A nanobody against the TonB C-terminal domain of Leptospira wolffii, mutation by mutation

The target is a TonB C-terminal domain-containing protein from the bacterium Leptospira wolffii, and the sequence shown may be only one domain of it. The binder is a nanobody, a single antibody domain that meets its target mostly through three loops, CDR1 to CDR3. Both chains are numbered sequentially from their first residue, so the nanobody numbers do not follow an antibody scheme.

Target sequence: MFLGEIDYAEEDIDIRKESCKRLFDRKYPPGYTLDGEGIKISIDFPLSKYYPNSAKKKGIYNCIIYSHVVVTKNNHLAHYCLEENTCGYVPFEDAAGAILVKADYKACMLKGRPIACSQKVPLDFKLVDE
Starting nanobody: QVQLVESGGGSVQAGGSLRLSCAASGTVERIYYAGWFRQAPGKEREGVAALNAEDGSTYYADSVKGRFTVSLDNAKNTVYLQMNSLKPEDTALYYCAADVLDGGVRILNNNYNYWGQGTQVTVSA

Here is the predicted structure of the unmutated complex.
């Protein structure tokens, strides 16, 4: 199945997805508390393709998915969770997960050394009207 | 796809000036933040200048305050860095970065989600 943009559909759950309770129980240091820099996220693919077409058809023009990620010292996404969906429309959760899995990451830095850490990553879905 | 392309780098003698450009192309609907970073050989990449496009506020590293100016041309989706009174210590590879709304999607974090490939600036004594 090819998609220009991801709509809600039943898909295999990525093994890195977990409940936020489980993610928080791992007690990784939060990136915002480090004296260095938090997680860096790089996008080399078109984010525009992740706005669900079904949301456009239903007139859902605003949604924020509040997610959390855990990135290892080797720049890999280890875990993520989806904490809140401000509009209640589930296909935005699927889009958010797909974005997080496809993105590239750089680990938190503490005193010049990479460390594993967690970080809140809100994804904002917003169609701009004139 | 959003692409950021830097230009305007080159070699200049100390005391000279250069203007860097960073053109954002593709499905950019809005630039929220833009920034310039630099990396000298053997050193960590550092932030140089940043601009909040929503309120026009700017930030500059102490080492460049009063010499560098960041600006944005919304009509061209292009971010500029005017560099005056250049010093040999300014020699580095300069990168632009931006936080943009790409076809209705934006990642909100304390990090830029799009980066250019960099343009070399060399300042001889």
């Amino acid at each position: 199945m090819f998609l220009g943009e991801i709509d809600y559909a039943e898909e295999d759950i990525d093994i890195r997805k977990e409940s936020c309770k489980r993610l928080f129980d791992r007690k990784y240091p939060p990136g915002y508390t480090l004296d260095g820099e938090g997680i860096k996220i790089s996008i080399d693919f078109p984010l525009s393709k992740y706005y669900p077409n079904s949301a456009k058809k239903k007139g859902i023009y605003n949604c924020i998915i509040y997610s959390h990620v855990v990135v290892t010292k080797n720049n890999h996404l280890a875990h993520y969770c989806l904490e809140e969906n401000t509009c209640g429309y589930v296909p935005f959760e699927d889009a958010a997960g797909a974005i997080l899995v496809k993105a590239d990451y750089k680990a938190c830095m503490l005193k010049g050394r990479p460390i594993a850490c967690s970080q809140k990553v809100p994804l904002d879905f917003k169609l701009v009207d004139e | 796809q959003v692409q950021l392309v830097e230009s305007g780098g080159g070699s200049v003698q100390a005391g000279g000036s250069l203007r860097l450009s960073c053109a954002a192309s593709g499905t950019v609907e809005r630039i929220y933040y833009a920034g310039w970073f630099r990396q000298a050989p053997g050193k960590e990449r550092e932030g140089v200048a940043a601009l909040n496009a929503e309120d026009g506020s700017t930030y500059y590293a102490d080492s460049v305050k009063g010499r560098f100016t960041v600006s944005l041309d919304n009509a061209k989706n292009t971010v500029y860095l005017q560099m005056n009174s250049l010093k040999p210590e300014d020699t580095a590879l300069y990168y632009c970065a931006a936080d943009v709304l790409d076809g209705g999607v934006r990642i909100l974090n304390n990090n830029y989600n799009y980066w250019g490939q960099g343009t070399q600036v060399t300042v001889s004594a």

The structures here are modelled, and every verdict on binding comes from a predicted interface score, not from an experiment. Each trial adds one or two mutations to the best design so far, the incumbent, and names them first so that you can pause and guess.

In the starting model, the nanobody's CDR3 does most of the work. Its residues G104, R106 and L108 form backbone-to-backbone hydrogen bonds with K126, D124 and P122, alternate residues of one target strand. Between them, V105 rests against the target's L47, Y51 and F125, and I107 against I41 and I43. Near the start of the loop, the side chain of D102 hydrogen-bonds to the backbone of L47. Towards its end, N111 lies against K40, N113 makes a backbone hydrogen bond with I43, and Y114 covers I43. Outside the CDRs, the framework residue Q1 touches F45 and P46 and bonds to the backbone of D44. The site is therefore mixed: greasy patches, exposed strand backbone, and charges of both signs.

Trial 1 is G104P+V105L, two neighbors in CDR3. The pair is inferior by the score, and the incumbent stays. G104 pairs through its backbone with the target's K126, while V105 sits against L47, Y51 and F125. The model does not settle on a placement for the variant, so its new contacts cannot be read. One likely factor is that proline is poorly suited to backbone hydrogen bonding, but the effect of V105L is not separated from it.

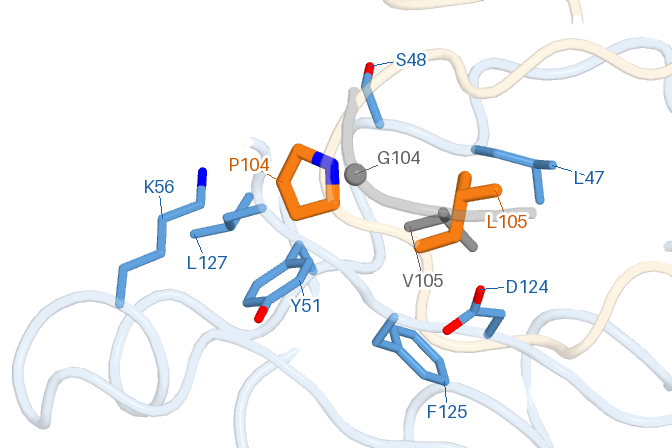
Close-up of G104P+V105L laid onto the earlier design's pose, with the old side chains gray, the new ones orange and target residues such as L47, Y51, D124 and F125 blue. In every panel, a dashed line is a polar contact in that particular model; some don't hold up in repeat predictions, and the text doesn't count them.

Trial 2 is V105F+N111P, again in CDR3. Computed binding goes down by a wide margin, and neither mutation is kept. V105 fills a greasy spot by L47, Y51 and F125, and N111 lies against K40 farther along the loop. No trustworthy arrangement emerges for F105 or P111. Phenylalanine is much bulkier than valine and may not fit the same spot, though P111 could be as much to blame.

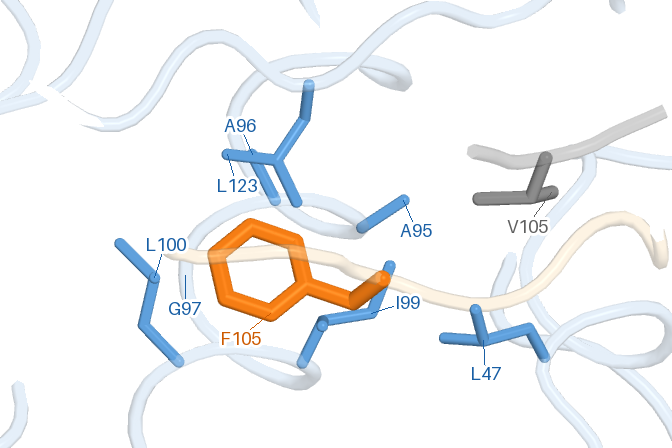
Close-up of V105F laid onto the earlier design's pose, with target residues including L47, I99, L100 and L123.

Trial 3 is D102Y+N111A. The variant is less likely to bind, by the model, so the starting design remains the incumbent. D102, early in CDR3, touches L47 and hydrogen-bonds to its backbone; N111 touches K40. The new contacts are too uncertain to describe. Tyrosine is far larger than aspartate and may crowd the L47 region, while alanine shortens the side chain facing K40. The trial cannot say which matters more.

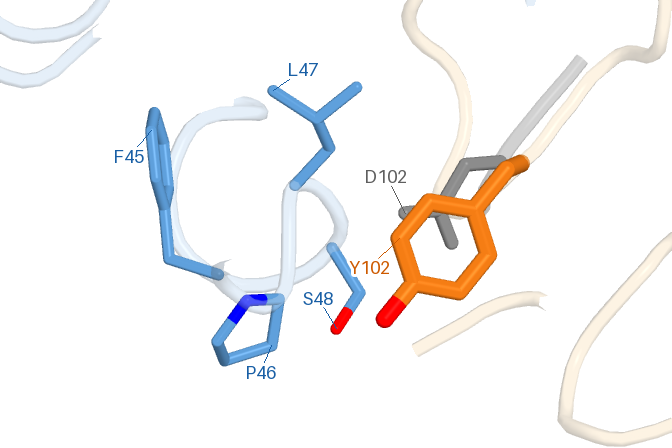
Close-up of D102Y, with target residues F45, P46, L47 and S48.

Trial 4 is L101I+I107V, two conservative swaps in CDR3. They are expected to hurt, and the incumbent is unchanged. L101 only grazes the target's K126 and V128, whereas I107 is pressed against I41 and I43. All four side chains involved are nonpolar and similar in size, so chemistry alone gives little reason for the drop, and the variant's uncertain placement offers no further clue.

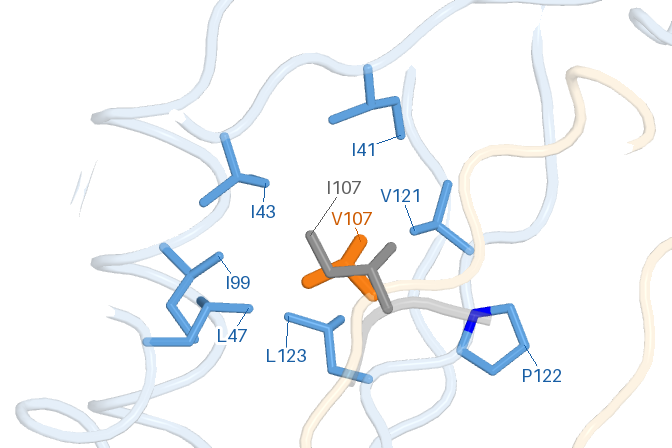
Close-up of I107V, with target residues including I41, I43, V121 and L123.

Trial 5 is D102R, alone. It is far inferior by the score and is dropped. Here the loss belongs to one mutation: the aspartate that touches L47 and bonds to its backbone becomes a long, positively charged arginine. The model gives no dependable view of R102. The likeliest reading is that this spot beside L47 has little use for so large a charged side chain.

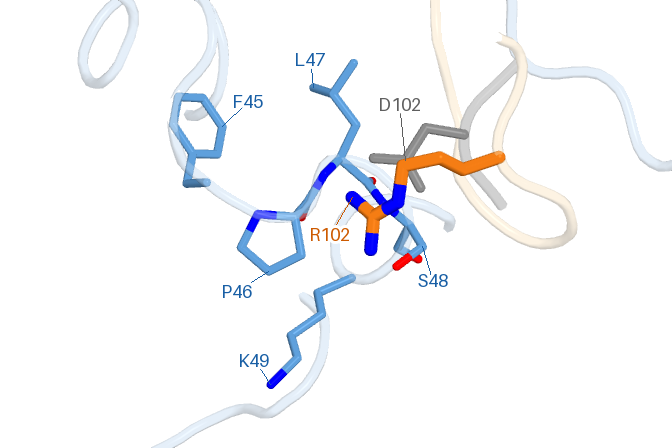
Close-up of D102R laid onto the earlier design's pose, with target residues F45, P46, L47, S48 and K49.

Trial 6 is L101R+R106K. Computed binding goes down, and the design stays as it was. L101 brushes K126 and V128; R106 holds a backbone hydrogen bond with D124. Lysine keeps the positive charge at 106, but arginine at 101 brings a new one close to the target's K126, where repulsion is plausible. With no reliable placement for either side chain, that remains an inference about half of a pair.

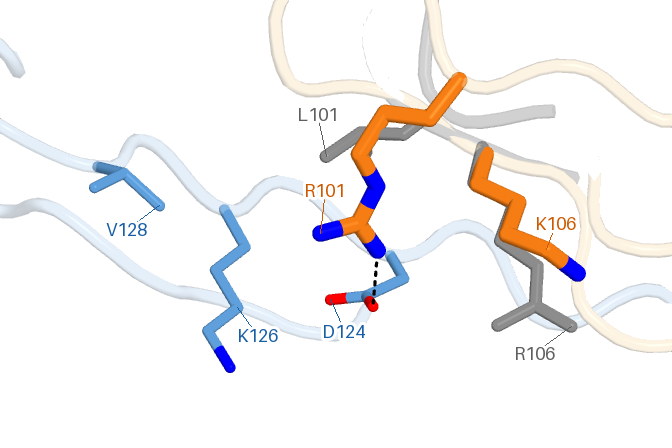
Close-up of L101R+R106K, with target residues D124, K126 and V128.

Trial 7 is G104S+Y114Q, at opposite ends of the CDR3 contact region. The pair is expected to hurt, so neither mutation is carried forward. G104 again supplies the backbone bond with K126, and Y114 covers I43. Replacing tyrosine with glutamine exchanges an aromatic ring for a polar chain, which probably suits the greasy I43 less well. What serine does at 104 is not resolved.

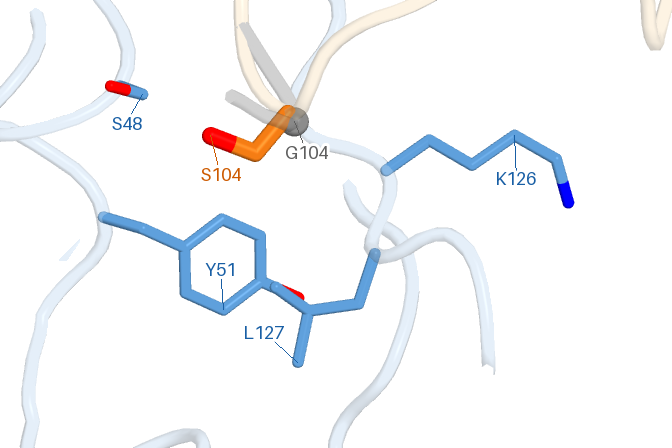
Close-up of G104S, with target residues S48, Y51, K126 and L127.

Trial 8 is E29D, a single mutation in CDR1. It is superior by the score, and D29 joins the incumbent. E29 merely skims the target's V128, while D29 rests firmly against it. The charge is the same and the side chain is shorter, so a closer fit beside V128 may be the reason. Since nothing else changes in the sequence, the predicted gain can be credited to this mutation.

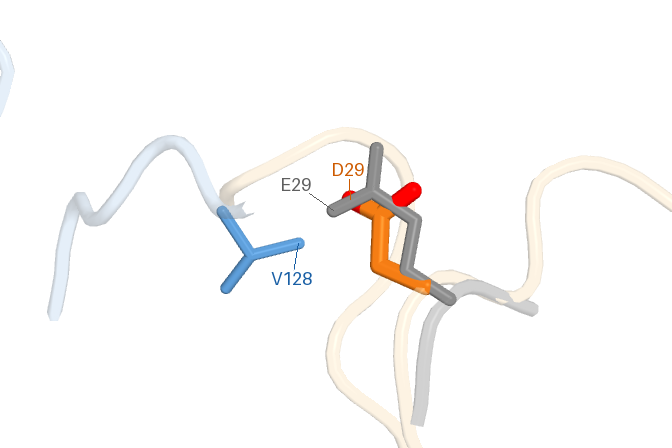
Close-up of E29D, with target residue V128.

Trial 9, built on D29, is T27I+G104P. The model rates it far less likely to bind, and the incumbent holds. T27, in CDR1, touches the target's S48; G104 still pairs with the backbone of K126. Neither replacement has a placement worth interpreting. Proline at 104 again accompanies a loss, consistent with its poor fit to backbone bonding, but isoleucine facing the polar S48 may contribute too.

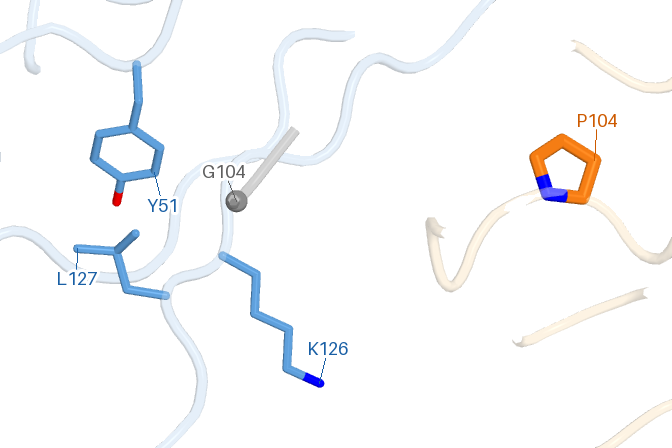
Close-up of G104P laid onto the earlier design's pose, with target residues Y51, K126 and L127.

Trial 10 is A53T+D102S, one mutation in CDR2 and one in CDR3. Computed binding goes up, and both are kept. The contacts do not explain why. Position 53 has no steady contact with the target before or after. D102 gives up its hydrogen bond to the L47 backbone and a backbone pairing with S48, leaving S102 with only light contact to both, and V105 lets go of Y51. Serine is smaller and uncharged, and is evidently tolerated here, but the gain belongs to the pair.

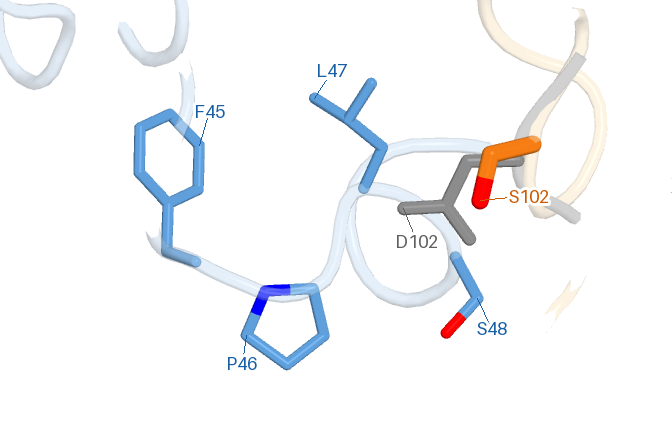
Close-up of D102S, with target residues F45, P46, L47 and S48.

Trial 11 is L108R, alone in CDR3. It is far inferior by the score, and L108 stays. This leucine pairs with P122 through its backbone and lies against P122 and D124. Arginine could in principle attract the negative D124, so simple charge matching would not forecast this loss. The model leaves R108's position uncertain, and the contacts do not account for the result.

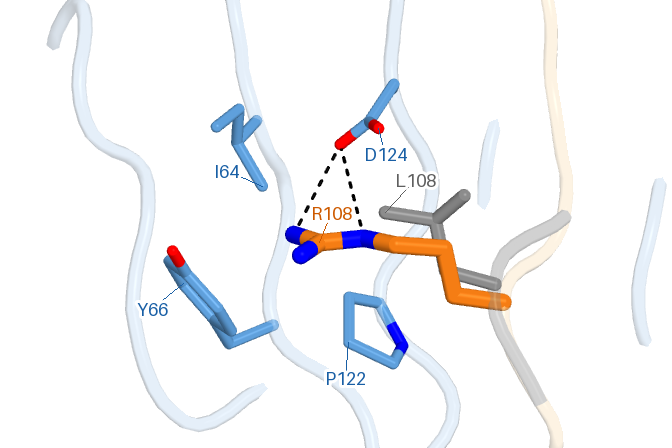
Close-up of L108R, with target residues I64, Y66, P122 and D124.

Trial 12 is I107V+N111G, both in CDR3. The variant is more likely to bind, by the model, and V107 and G111 enter the incumbent. V107 keeps the contact I107 has with I43. G111 loses the side chain that hydrogen-bonds to the backbone of I39 and touches nothing steadily. Elsewhere, Q1 settles against F45 and N109 gains a hydrogen bond to Q119, which may offset that loss. I107V accompanied a drop when paired with L101I, so its effect evidently depends on its company.

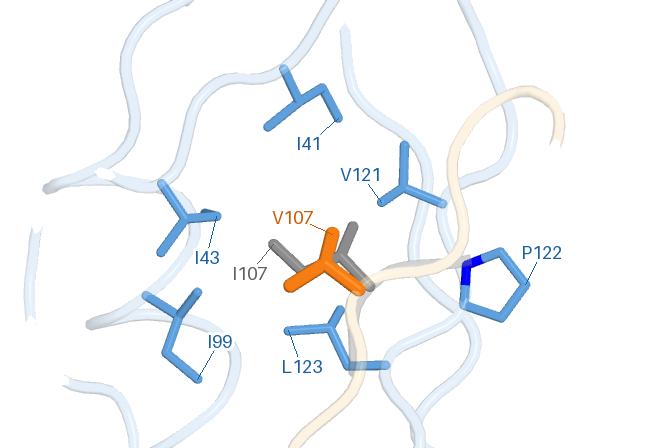
Close-up of I107V, with target residues including I41, I43, V121 and L123.

Trial 13 is R106S+N110L. Computed binding falls sharply, and both mutations are discarded. By now R106 does more than pair its backbone with D124: its positive side chain also forms a salt bridge with that residue. Serine cannot supply that charge, a probable part of the cost. N110 only skims I39 and Q119, and the share due to leucine there is unknown, as is the variant's exact placement.

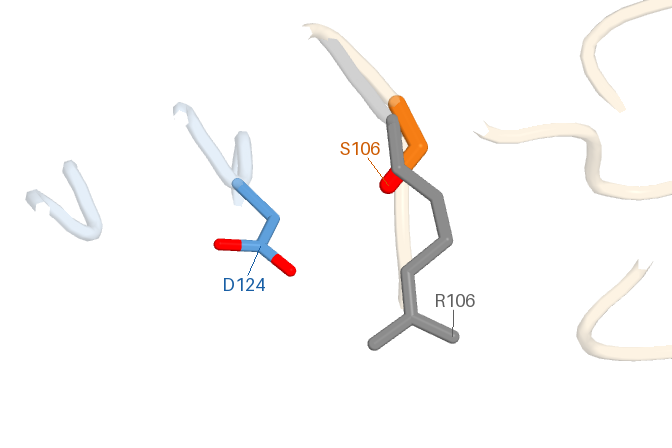
Close-up of R106S, with target residue D124.

Trial 14 is L101I+V107T. It is expected to hurt badly, and the incumbent is retained. L101 now lies against K126 and V128, and V107 against I43. Threonine is close to valine in size but more polar, so it may be less at home beside I43. Isoleucine at 101 appears in a losing pair for the second time, though never alone. The modelled contacts of the variant are not dependable.

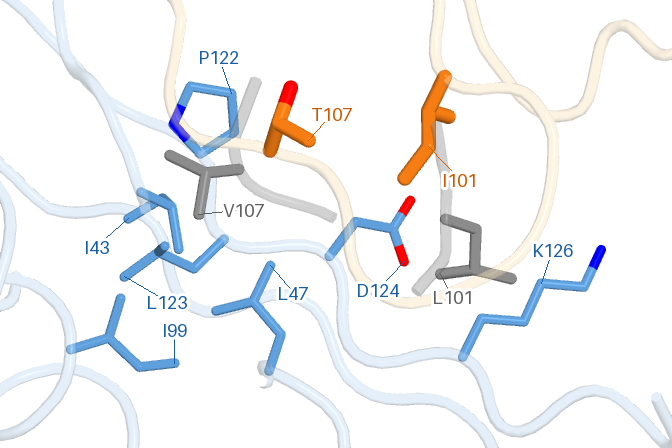
Close-up of L101I+V107T, with target residues including I43, L47, L123, D124 and K126.

Trial 15 is S102V+N113L, two polar residues of CDR3 made greasy. By the score the variant is far inferior, and S102 and N113 remain. Yet its contacts look richer: V102 presses on L47, L113 on I43, V105 regains Y51, V107 reaches L47, and Q1 bonds to the backbone of D44. R45 also moves away from the like-charged K40. Against this, L101 leaves K126 and N109 loses its bond to Q119. Those losses may matter, but the contacts do not clearly explain so large a drop. More greasy contact is no guarantee of a better prediction.

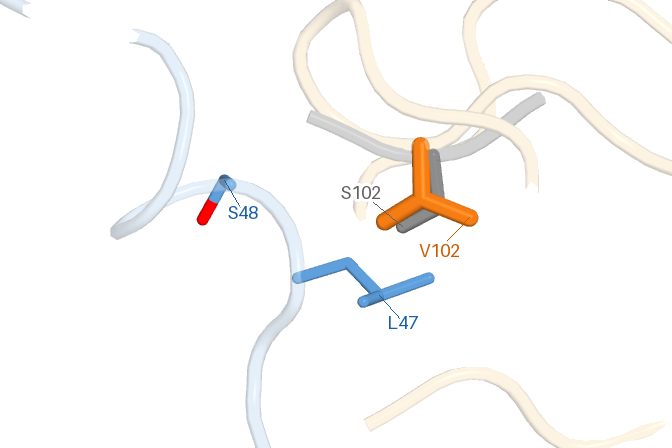
Close-up of S102V, with target residues L47 and S48.

Trial 16 is Y33M+L108R, joining a CDR1 mutation to one in CDR3. It is superior by the score, and both changes are adopted. Position 33 has no steady contact with the target either way. R108 keeps the backbone bond with P122 and the contact beside it, and adds a salt bridge with D124, a natural match of opposite charges. That may explain the gain, but the same L108R did badly alone, before V107 and G111 were present. Whether those residues, M33 or both make the difference is not isolated.

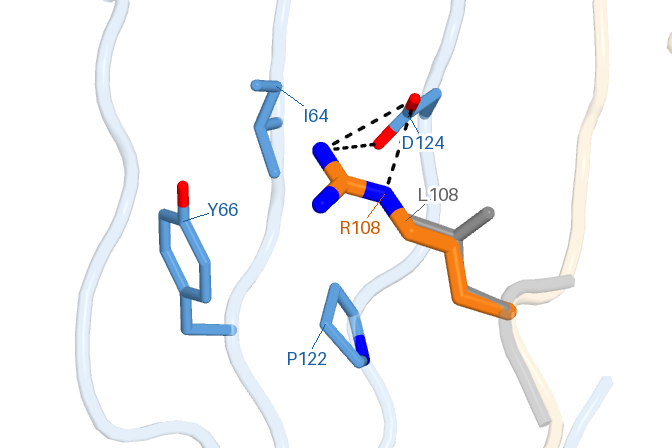
Close-up of L108R, with target residues I64, Y66, P122 and D124.

This is the best design overall, predicted to bind far better than the starting one. It carries E29D, Y33M, A53T, D102S, I107V, L108R and N111G.

Final nanobody: QVQLVESGGGSVQAGGSLRLSCAASGTVDRIYMAGWFRQAPGKEREGVAALNTEDGSTYYADSVKGRFTVSLDNAKNTVYLQMNSLKPEDTALYYCAADVLSGGVRVRNNGYNYWGQGTQVTVSA

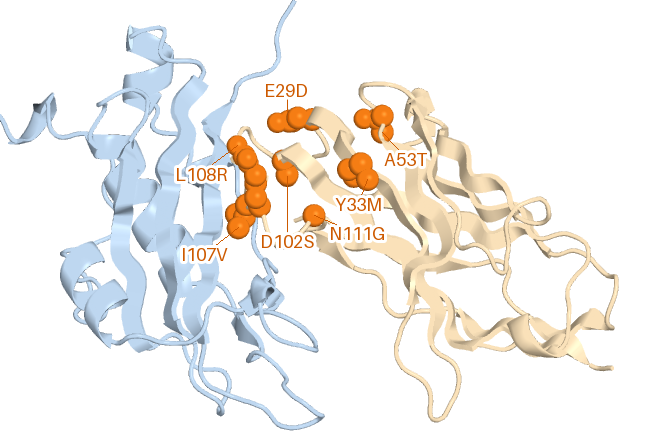
The whole final complex, with the target pale blue, the binder pale orange and the side chains that differ from the start as orange spheres.

What the predictions favor is a CDR3 that pairs its backbone with the target strand from P122 to K126, through positions 104, 106 and 108. At 104 they favor glycine; proline and serine appear only in losing pairs. At 106 they favor arginine, whose charge answers D124; lysine and serine both sit in losing pairs. At 108, arginine can also reach D124, but only in the later background, so it is best treated as conditional.

Between these, the greasy surface of the target calls for modest nonpolar side chains. Valine at 105 meets L47 and F125, and the pairs with leucine or phenylalanine there do worse. Valine at 107 meets I43 and L123, with a mixed history that depends on its partners. Leucine at 101 lies along K126, and no pair that replaces it does well. Tyrosine at 114 covers I43, and its one replacement, glutamine, comes in a losing pair.

Around the edges, small or polar residues fare better. Position 102, near L47, accepts serine; arginine is clearly unfavorable there, and tyrosine and valine fall in losing pairs. Asparagines at 109 and 110 hydrogen-bond to the backbones of I41 and I39, and Q1 does the same at F45. At 111, glycine belongs to a winning pair, proline and alanine to losing ones. At 29, aspartate is the one improvement a single mutation establishes by itself.

The things to avoid, then, are bulk or positive charge beside L47, loss of the positive charge facing D124, and proline where the backbone must pair. All of this remains a set of predictions, to be tested before it is trusted.